Biochemist: The target is a lipocalin family protein from Flavobacterium sp.: MKTIILVSLFFLQFQTSDLVGKWSFSKFEPSKNLDNESKAIASNAFSKFSFEFRNDATYDMNKSRKKESGTWKTEAGFIVTTNSDGFTDKIKFIQKHKDTLRLEIEAGDFIVFNRAQ

The starting minibinder is: DERKKNIHRIFFYFLKFTYGGKVSEKILDEKIDKFMKKMPDDDLSDDDLIDVLEDLADEAEEEERELRQ

Predicted structure:
């Protein structure tokens, strides 16, 4: 009985399983007009970004020339990461579809990732 | 000019996403401002701009580390 309740509570908190997997850059979605050159520069700069969230609450992230790893969790629409150096980051996300992840970098500005394999 | 304002905005987003939590936004802005004042009027390729972004990120991380000491 206690185990069933814990499993049910775990599933009720479960936007986490929709985040598990590998993610690669798809596009930049600005809220304000940018010219096509600026959009292309942004897309090129973010094109090397990728990350993986795992069931054991670990992650790896490629950020251009740098790699980062640590632990992750979710908090009410935010992804919270703590890297191996102890720094914590909090990123608002919107997931309308299980295979698309939108991370808000500024109010109304999103970096969009697609689930990879 | 408008091009430089848009480039500043893109640089800020890139650095903020890369170093959120590690480096203050003030340091990021200062590093981008210094580069934009020295930026040549010549066209830079997208690869050159990315190299500058990565170098600015390394400088900002080093400066933040020094301030914590």
């Amino acid at each position: 009985m206690k185990t069933i309740i814990l499993v049910s509570l775990f599933f009720l908190q479960f936007q986490t399983s929709d985040l598990v997997g590998k993610w690669s850059f798809s596009k930049f979605e600005p809220s304000k007009n940018l010219d096509n050159e600026s959009k292309a520069i942004a897309s090129n700069a973010f094109s090397k970004f990728s990350f993986e969230f795992r069931n054991d609450a670990t992650y790896d992230m490629n950020k251009s020339r740098k790699k980062e790893s640590g632990t992750w969790k979710t908090e009410a629409g935010f992804i919270v990461t703590t890297n191996s150096d102890g720094f914590t980051d909090k990123i608002k996300f919107i997931q309308k579809h299980k295979d698309t992840l939108r991370l808000e970098i500024e109010a109304g500005d999103f970096i969009v990732f697609n689930r990879a394999q | 000019d408008e091009r430089k304002k848009n480039i500043h905005r893109i640089f800020f987003y890139f650095l903020k996403f890369t170093y959120g939590g590690k480096v203050s936004e003030k340091i990021l802005d200062e590093k981008i401002d210094k580069f934009m004042k020295k930026m040549p009027d010549d066209d830079l390729s997208d690869d050159d701009l990315i190299d500058v972004l990565e170098d600015l990120a390394d400088e900002a991380e080093e400066e933040e580390r020094e301030l914590r000491q």

Structural biologist: All structures and binding outcomes here are computed estimates, untested by experiment.

Biochemist: Binder I10 rests against target I41 and A42, while T18 contacts target K63, including through a backbone hydrogen bond. Is I10Q with T18W affinity-enhancing, affinity-reducing or affinity-neutral?

Structural biologist: Affinity-reducing, by prediction, so the starting design remains the parent sequence. No reliable pose emerges, so contacts cannot explain the loss.

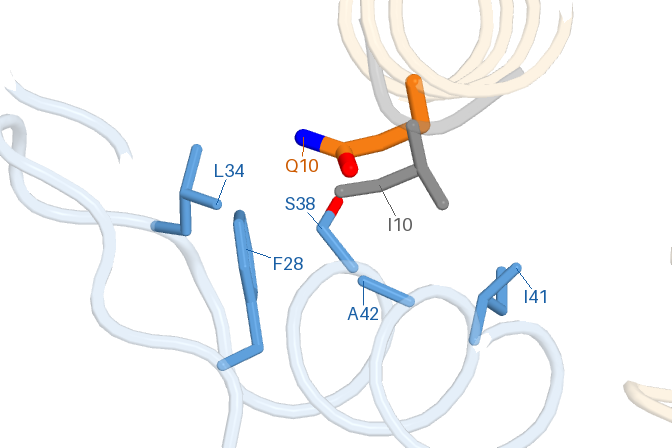
I10Q near target I41 and A42, with the old side chain gray, the new one orange and target residues blue. In every panel, a dashed line is a polar contact in that particular model; a bond that most other predictions lack is treated as absent in the text.

Biochemist: In binder helix 3, D46 grazes target I41 and N44, and D47 grazes N44. Does binding get worse or better with D46V and D47E?

Structural biologist: Better, the predictions say, and this becomes the parent sequence. V46 settles against target I41 and N44, while E47 has no lasting contact. Valine probably suits the nonpolar isoleucine better than a carboxylate does, though neither substitution is tested alone.

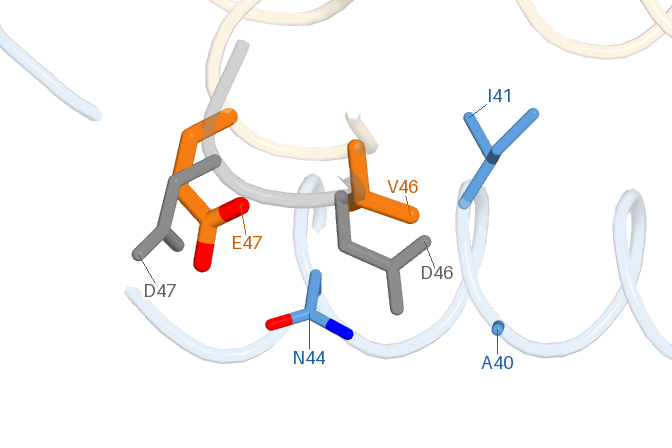
D46V and D47E beside target A40, I41 and N44.

Biochemist: Binder I50 touches target N44 and A45, and D58 pairs with target K66. How would I50V with D58E change engagement?

Structural biologist: It greatly strengthens predicted engagement, and both are kept. V50 adds target I41 to its contacts, and E58 pairs with target R65 instead. The smaller valine may seat the helix better while glutamate extends its reach, but their shares are unknown.

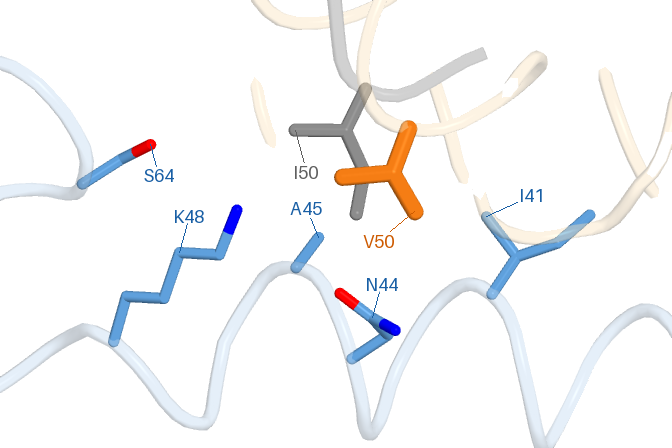
I50V among target I41, N44 and A45.

Biochemist: In helix 1, binder R3 forms a salt bridge with target E37, and F14 nestles among target A45, F46, F49 and S64. Is the R3N, F14A variant predicted to bind better?

Structural biologist: No, predicted far worse. N3 hydrogen-bonds to target D35 and E37, but A14 reaches only target F46. Removing the ring probably leaves a hydrophobic hollow unfilled, and the lost salt bridge may add to the cost.

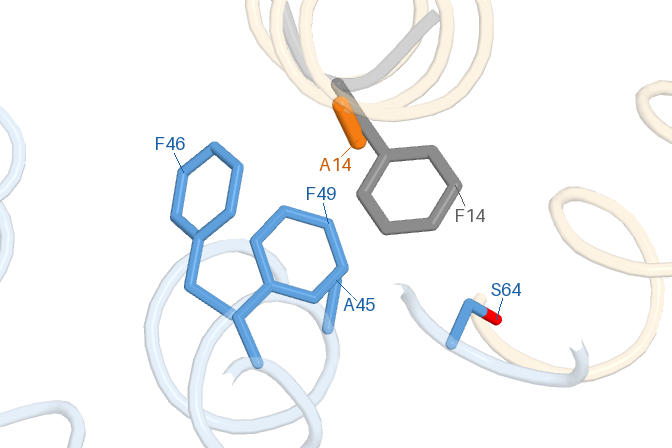
F14A facing target A45, F46, F49 and S64.

Biochemist: Binder R9 pairs with target D109. Is complex formation favoured or disfavoured by R9I, together with F14Y in that hollow?

Structural biologist: Neither; predicted formation is about the same, and the parent sequence stays. I9 makes no stable contact, while Y14 retains target A45, F46 and F49. Another large aromatic seems acceptable, and the salt bridge dispensable, unless the effects cancel.

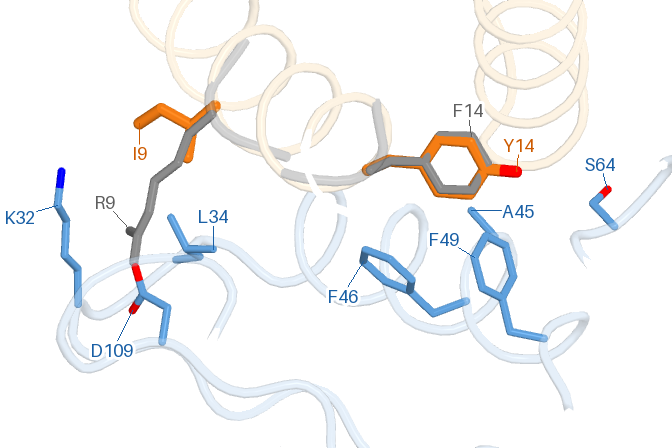
F14Y and R9I with target F46, F49 and D109.

Biochemist: Binder E54 bridges target K48 and R65 and hydrogen-bonds to S64; binder D55 also pairs with R65. How would you categorise E54D with D55R?

Structural biologist: Affinity-reducing, in the model. D54 keeps only target K48, and R55 finds no steady partner. This basic patch likely prefers the longer acid and disfavours added positive charge.

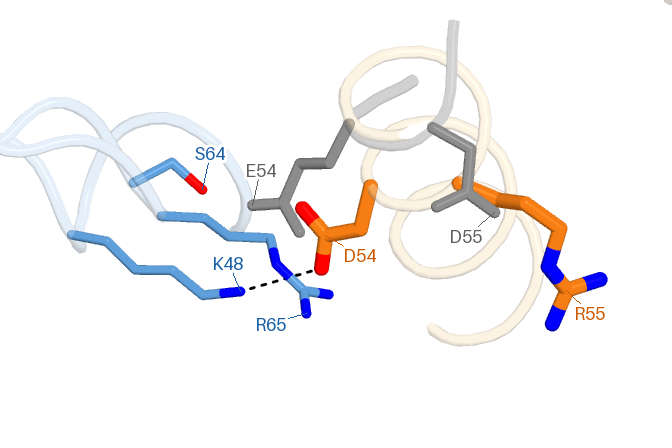
E54D and D55R near target K48, S64 and R65.

Biochemist: Binder I7 lies against target I41, and R9 still pairs with target D109. Is binding worse or better with I7M and R9L?

Structural biologist: Worse, as computed. M7 keeps the I41 contact, while L9 gives up the salt bridge and only brushes target K32. Losing that bridge is tolerated in the R9I variant, so the contacts leave the cause unclear.

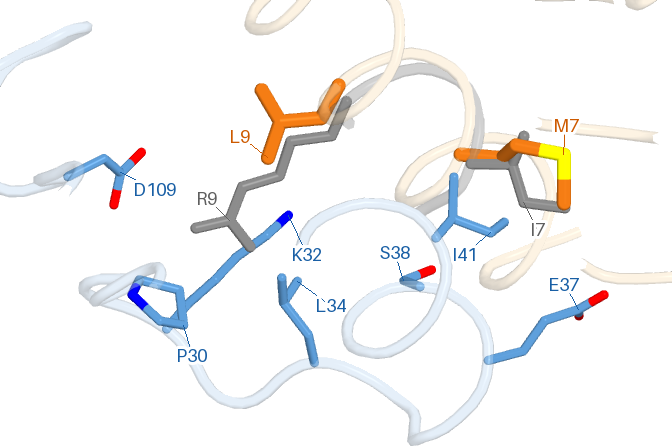
R9L and I7M with target K32, I41 and D109.

Biochemist: G20, in the binder's loop, skims target D89, and E54 holds target K48, S64 and R65. What do G20P and E54D do to engagement?

Structural biologist: They weaken modelled engagement. P20 leans on target D89, and D54 keeps target S64 and R65 but loses K48. In both E54D variants, aspartate reaches only one side of the basic patch, suggesting that length matters. Proline may also strain the loop.

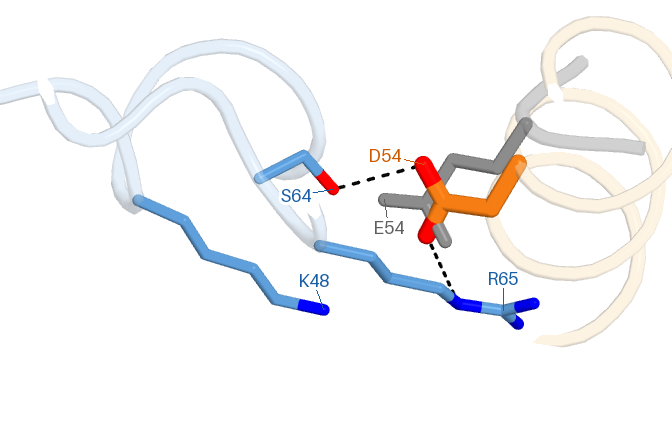
E54D alongside target K48, S64 and R65.

Biochemist: Binder V50 contacts target I41, N44 and A45, and R9 has its bridge to target D109. Is the R9M, V50I variant the better binder?

Structural biologist: No, predicted worse. M9 trades the bridge for contact with target F28 and L34, and I50 loses target I41. That fits a preference for valine at binder position 50, without isolating it.

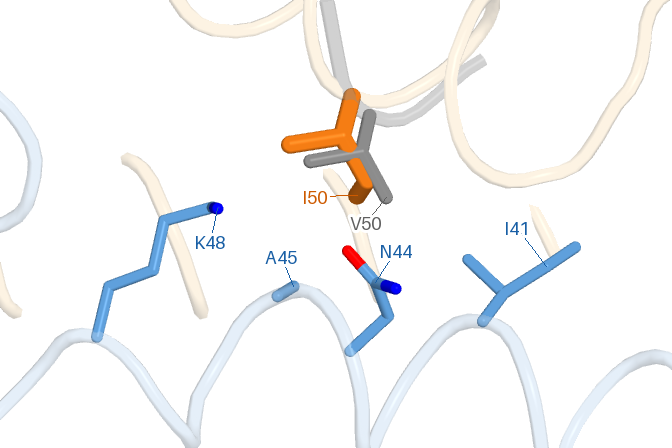
V50I beside target I41, N44, A45 and K48.

Biochemist: With binder I7 on target I41 and F14 in the hydrophobic hollow, do I7M and F14H favour or disfavour the complex?

Structural biologist: It is strongly disfavoured in the prediction. M7 still meets target I41. H14 touches target A45, F46 and F49 and hydrogen-bonds to the A45 backbone. That bond probably cannot repay the cost of burying a smaller, more polar ring, though I7M may contribute.

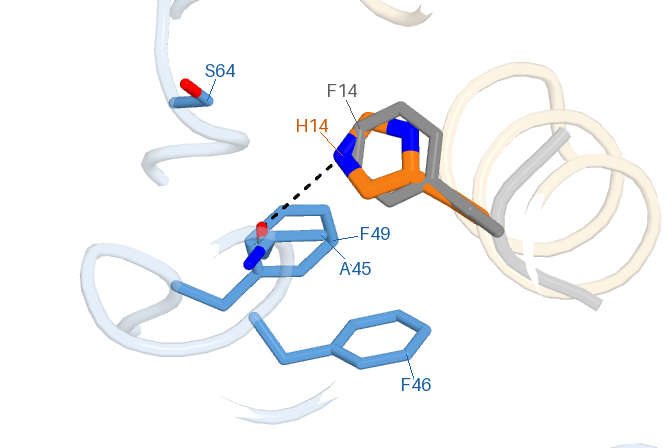
F14H among target A45, F46, F49 and S64.

Biochemist: Binder Y13 lies across target F28, I105, E106 and D109, hydrogen-bonding to D109, and V50 touches target I41, N44 and A45. Which category fits Y13F with V50A?

Structural biologist: Affinity-reducing, by prediction. F13 keeps the ring contacts without the hydrogen bond, and A50 falls short of target I41. Either loss could be responsible.

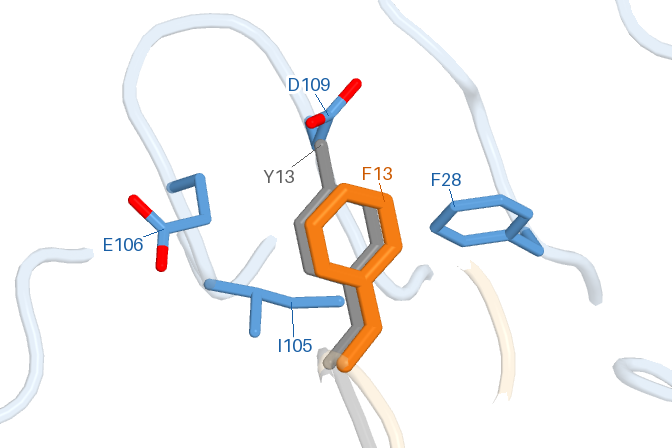
Y13F against target F28, I105, E106 and D109.

Biochemist: Binder K16 pairs with target E106, and loop residue K22 rests on target F87. Does binding get worse or better with K16D and K22N?

Structural biologist: Most likely neither, as modelled, so the parent sequence is unchanged. D16 has no persistent contact, and N22 stays on target F87. The lysine salt bridge seems to add little, as is common for ion pairs exposed to water.

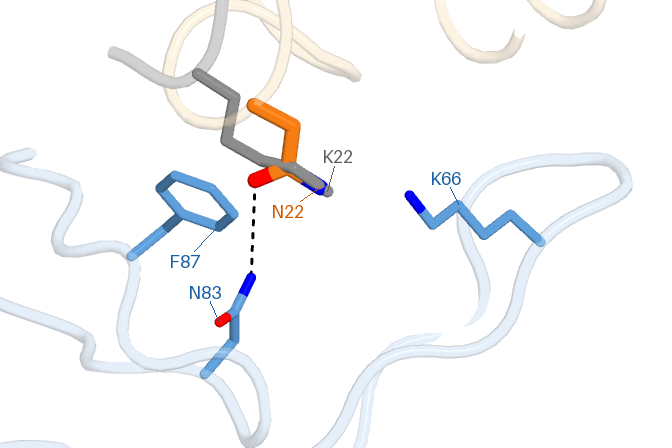
K22N near target K66, N83 and F87.

Biochemist: Binder G21 only brushes target D89, while K22 sits on target F87. How would G21N with K22E change engagement?

Structural biologist: It strengthens predicted engagement, giving a new parent sequence. N21 rests against target D89. E22 keeps target F87, forms a salt bridge with K66 and hydrogen-bonds to N83. These gains plausibly outweigh repulsion from nearby target E68, though the credit belongs to the pair.

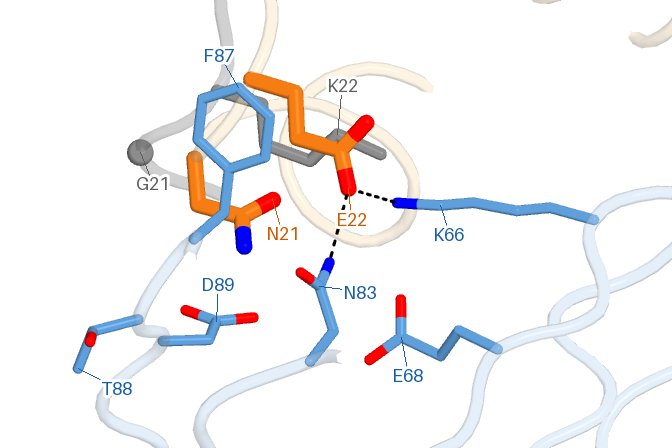
K22E and G21N with target K66, E68, N83, F87 and D89.

Biochemist: Binder Y13 now covers target I105, E106 and D109, keeping its hydrogen bond, and N21 touches target D89. Is the Y13N, N21K variant predicted to be the better binder?

Structural biologist: No, predicted worse. K21 still contacts target D89, but N13 merely skims target E106. Losing the tyrosine's broad contact and hydrogen bond is the likelier cause.

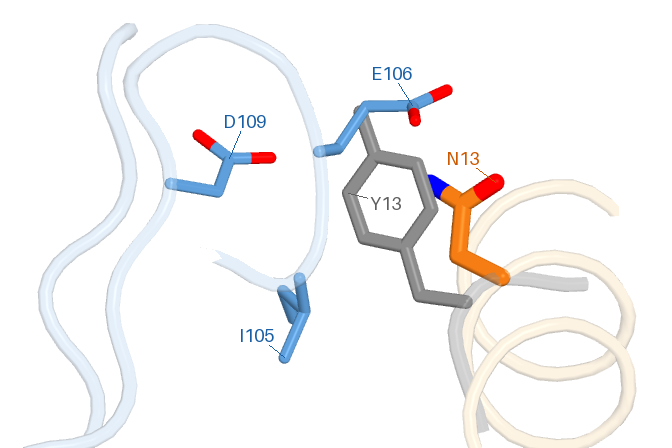
Y13N near target I105, E106 and D109.

Biochemist: In this parent sequence, binder R3 still pairs with target E37 and F14 still fills the hollow. Is complex formation now favoured or disfavoured by R3N with F14A?

Structural biologist: Disfavoured, in the model. Again N3 hydrogen-bonds to target D35 and E37, and A14 touches only target F46. The lost ring and salt bridge apparently remain costly with the revised loop.

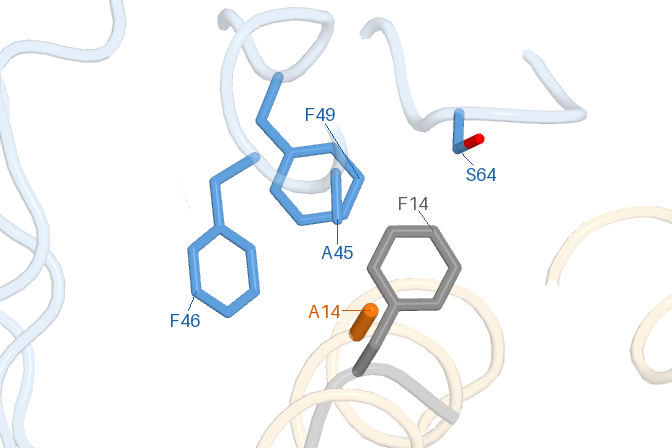
F14A opposite target A45, F46, F49 and S64.

Biochemist: Binder I10 sits among target F28, S38, I41 and A42, and E58 pairs with target R65. How would you categorise I10H with E58R?

Structural biologist: Strongly affinity-reducing, as computed. H10 exchanges those neighbours for target L34, and R58 brings positive charge against target R65. Binder I7 and R9 lose contacts too. Disturbed hydrophobic packing and charge repulsion may both contribute.

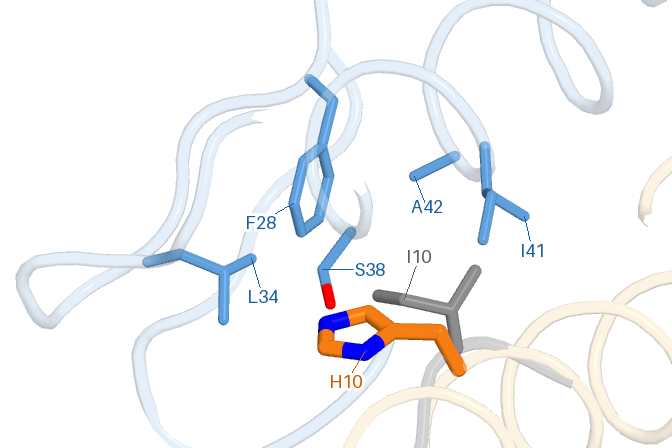
I10H with target F28, L34, S38, I41 and A42.

Biochemist: Binder R3 lies along target E37, forming its salt bridge, while V50 meets target I41, N44 and A45. Does binding get worse or better with R3K and V50K?

Structural biologist: Far worse, the predictions say. K3 keeps the bridge, but K50 loses the valine's contacts and approaches target K48. A long, positive side chain probably suits neither this snug site nor its basic neighbour, although R3K may share the blame.

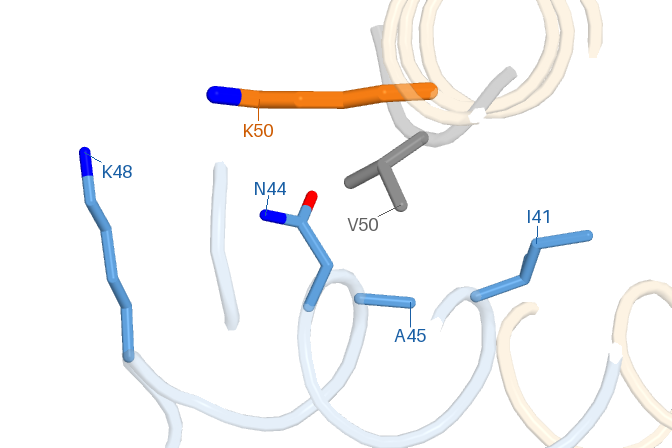
V50K beside target I41, N44, A45 and K48.

Biochemist: Binder E22 engages target K66, N83 and F87, and D51 grazes target R65. How would E22H with D51S change engagement?

Structural biologist: It weakens modelled engagement. H22 retains only target F87, and binder N21 loses target D89, while S51 still grazes target R65. The loop's lost contacts are the likelier explanation.

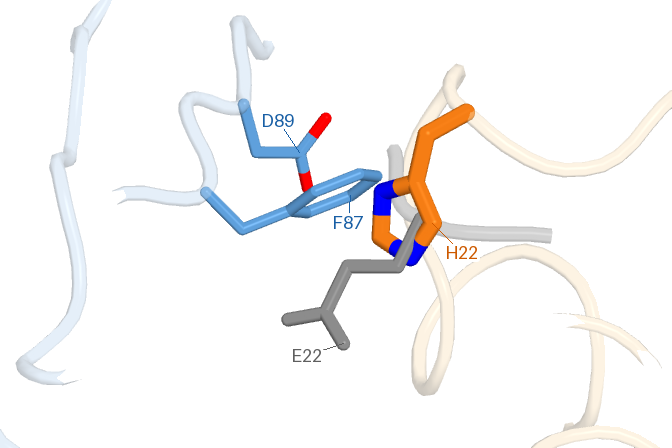
E22H near target F87 and D89, with the old binder laid onto the new pose.

Biochemist: Binder R3 pairs with target E37, and K5 has no stable partner on the target. Is the R3K, K5R variant predicted to bind better?

Structural biologist: No, predicted worse. K3 preserves the contact and salt bridge, and R5 remains unengaged, so their own contacts do not explain it. Binder I10 loses target S38 and I41, which may reflect a shift of the helix.

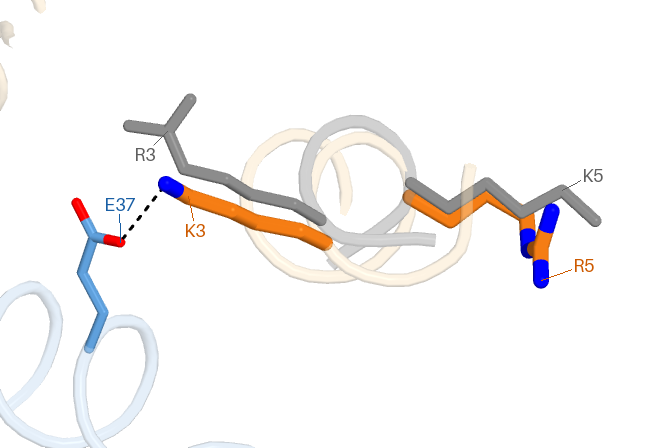
R3K and K5R with target E37.

Biochemist: Which design is best overall?

Structural biologist: The one carrying G21N, K22E, D46V, D47E, I50V and D58E. It is predicted to bind far better than the start, with a confidently modelled interface: DERKKNIHRIFFYFLKFTYGNEVSEKILDEKIDKFMKKMPDDDLSVEDLVDVLEDLAEEAEEEERELRQ

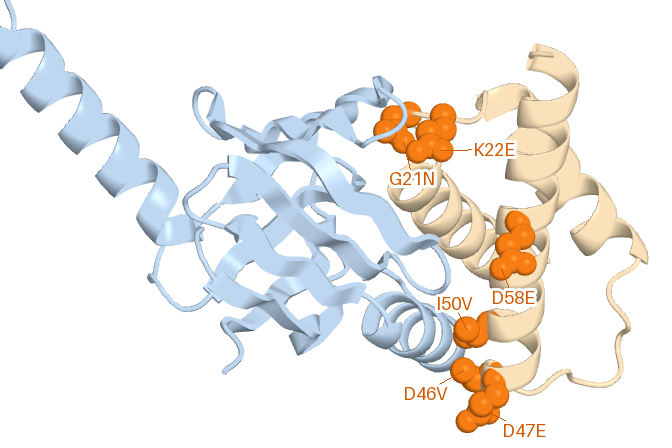
The final complex, with the target pale blue, the binder pale orange and side chains that differ from the start as orange spheres.

Biochemist: What does this target want from a binder?

Structural biologist: The predictions favour a hydrophobic face on binder helix 1: isoleucine at 10, a large aromatic at 14 and tyrosine at 13, whose hydroxyl reaches target D109. Binder F17, never varied, lies against target F46, F49 and nearby aliphatic residues. On helix 3, they favour valines at 46 and 50 beside target I41, then acids at 54, 55 and 58 facing the basic patch around target R65, preferably glutamate at 54 and 58. In the loop, they favour N21 with E22, which pairs with target K66.

They disfavour alanine or histidine at binder position 14, polar residues at 10, anything larger or smaller than valine among those tried at 50, and positive charge facing target K48 or R65. Because the substitutions come in pairs, each single-position preference remains an inference.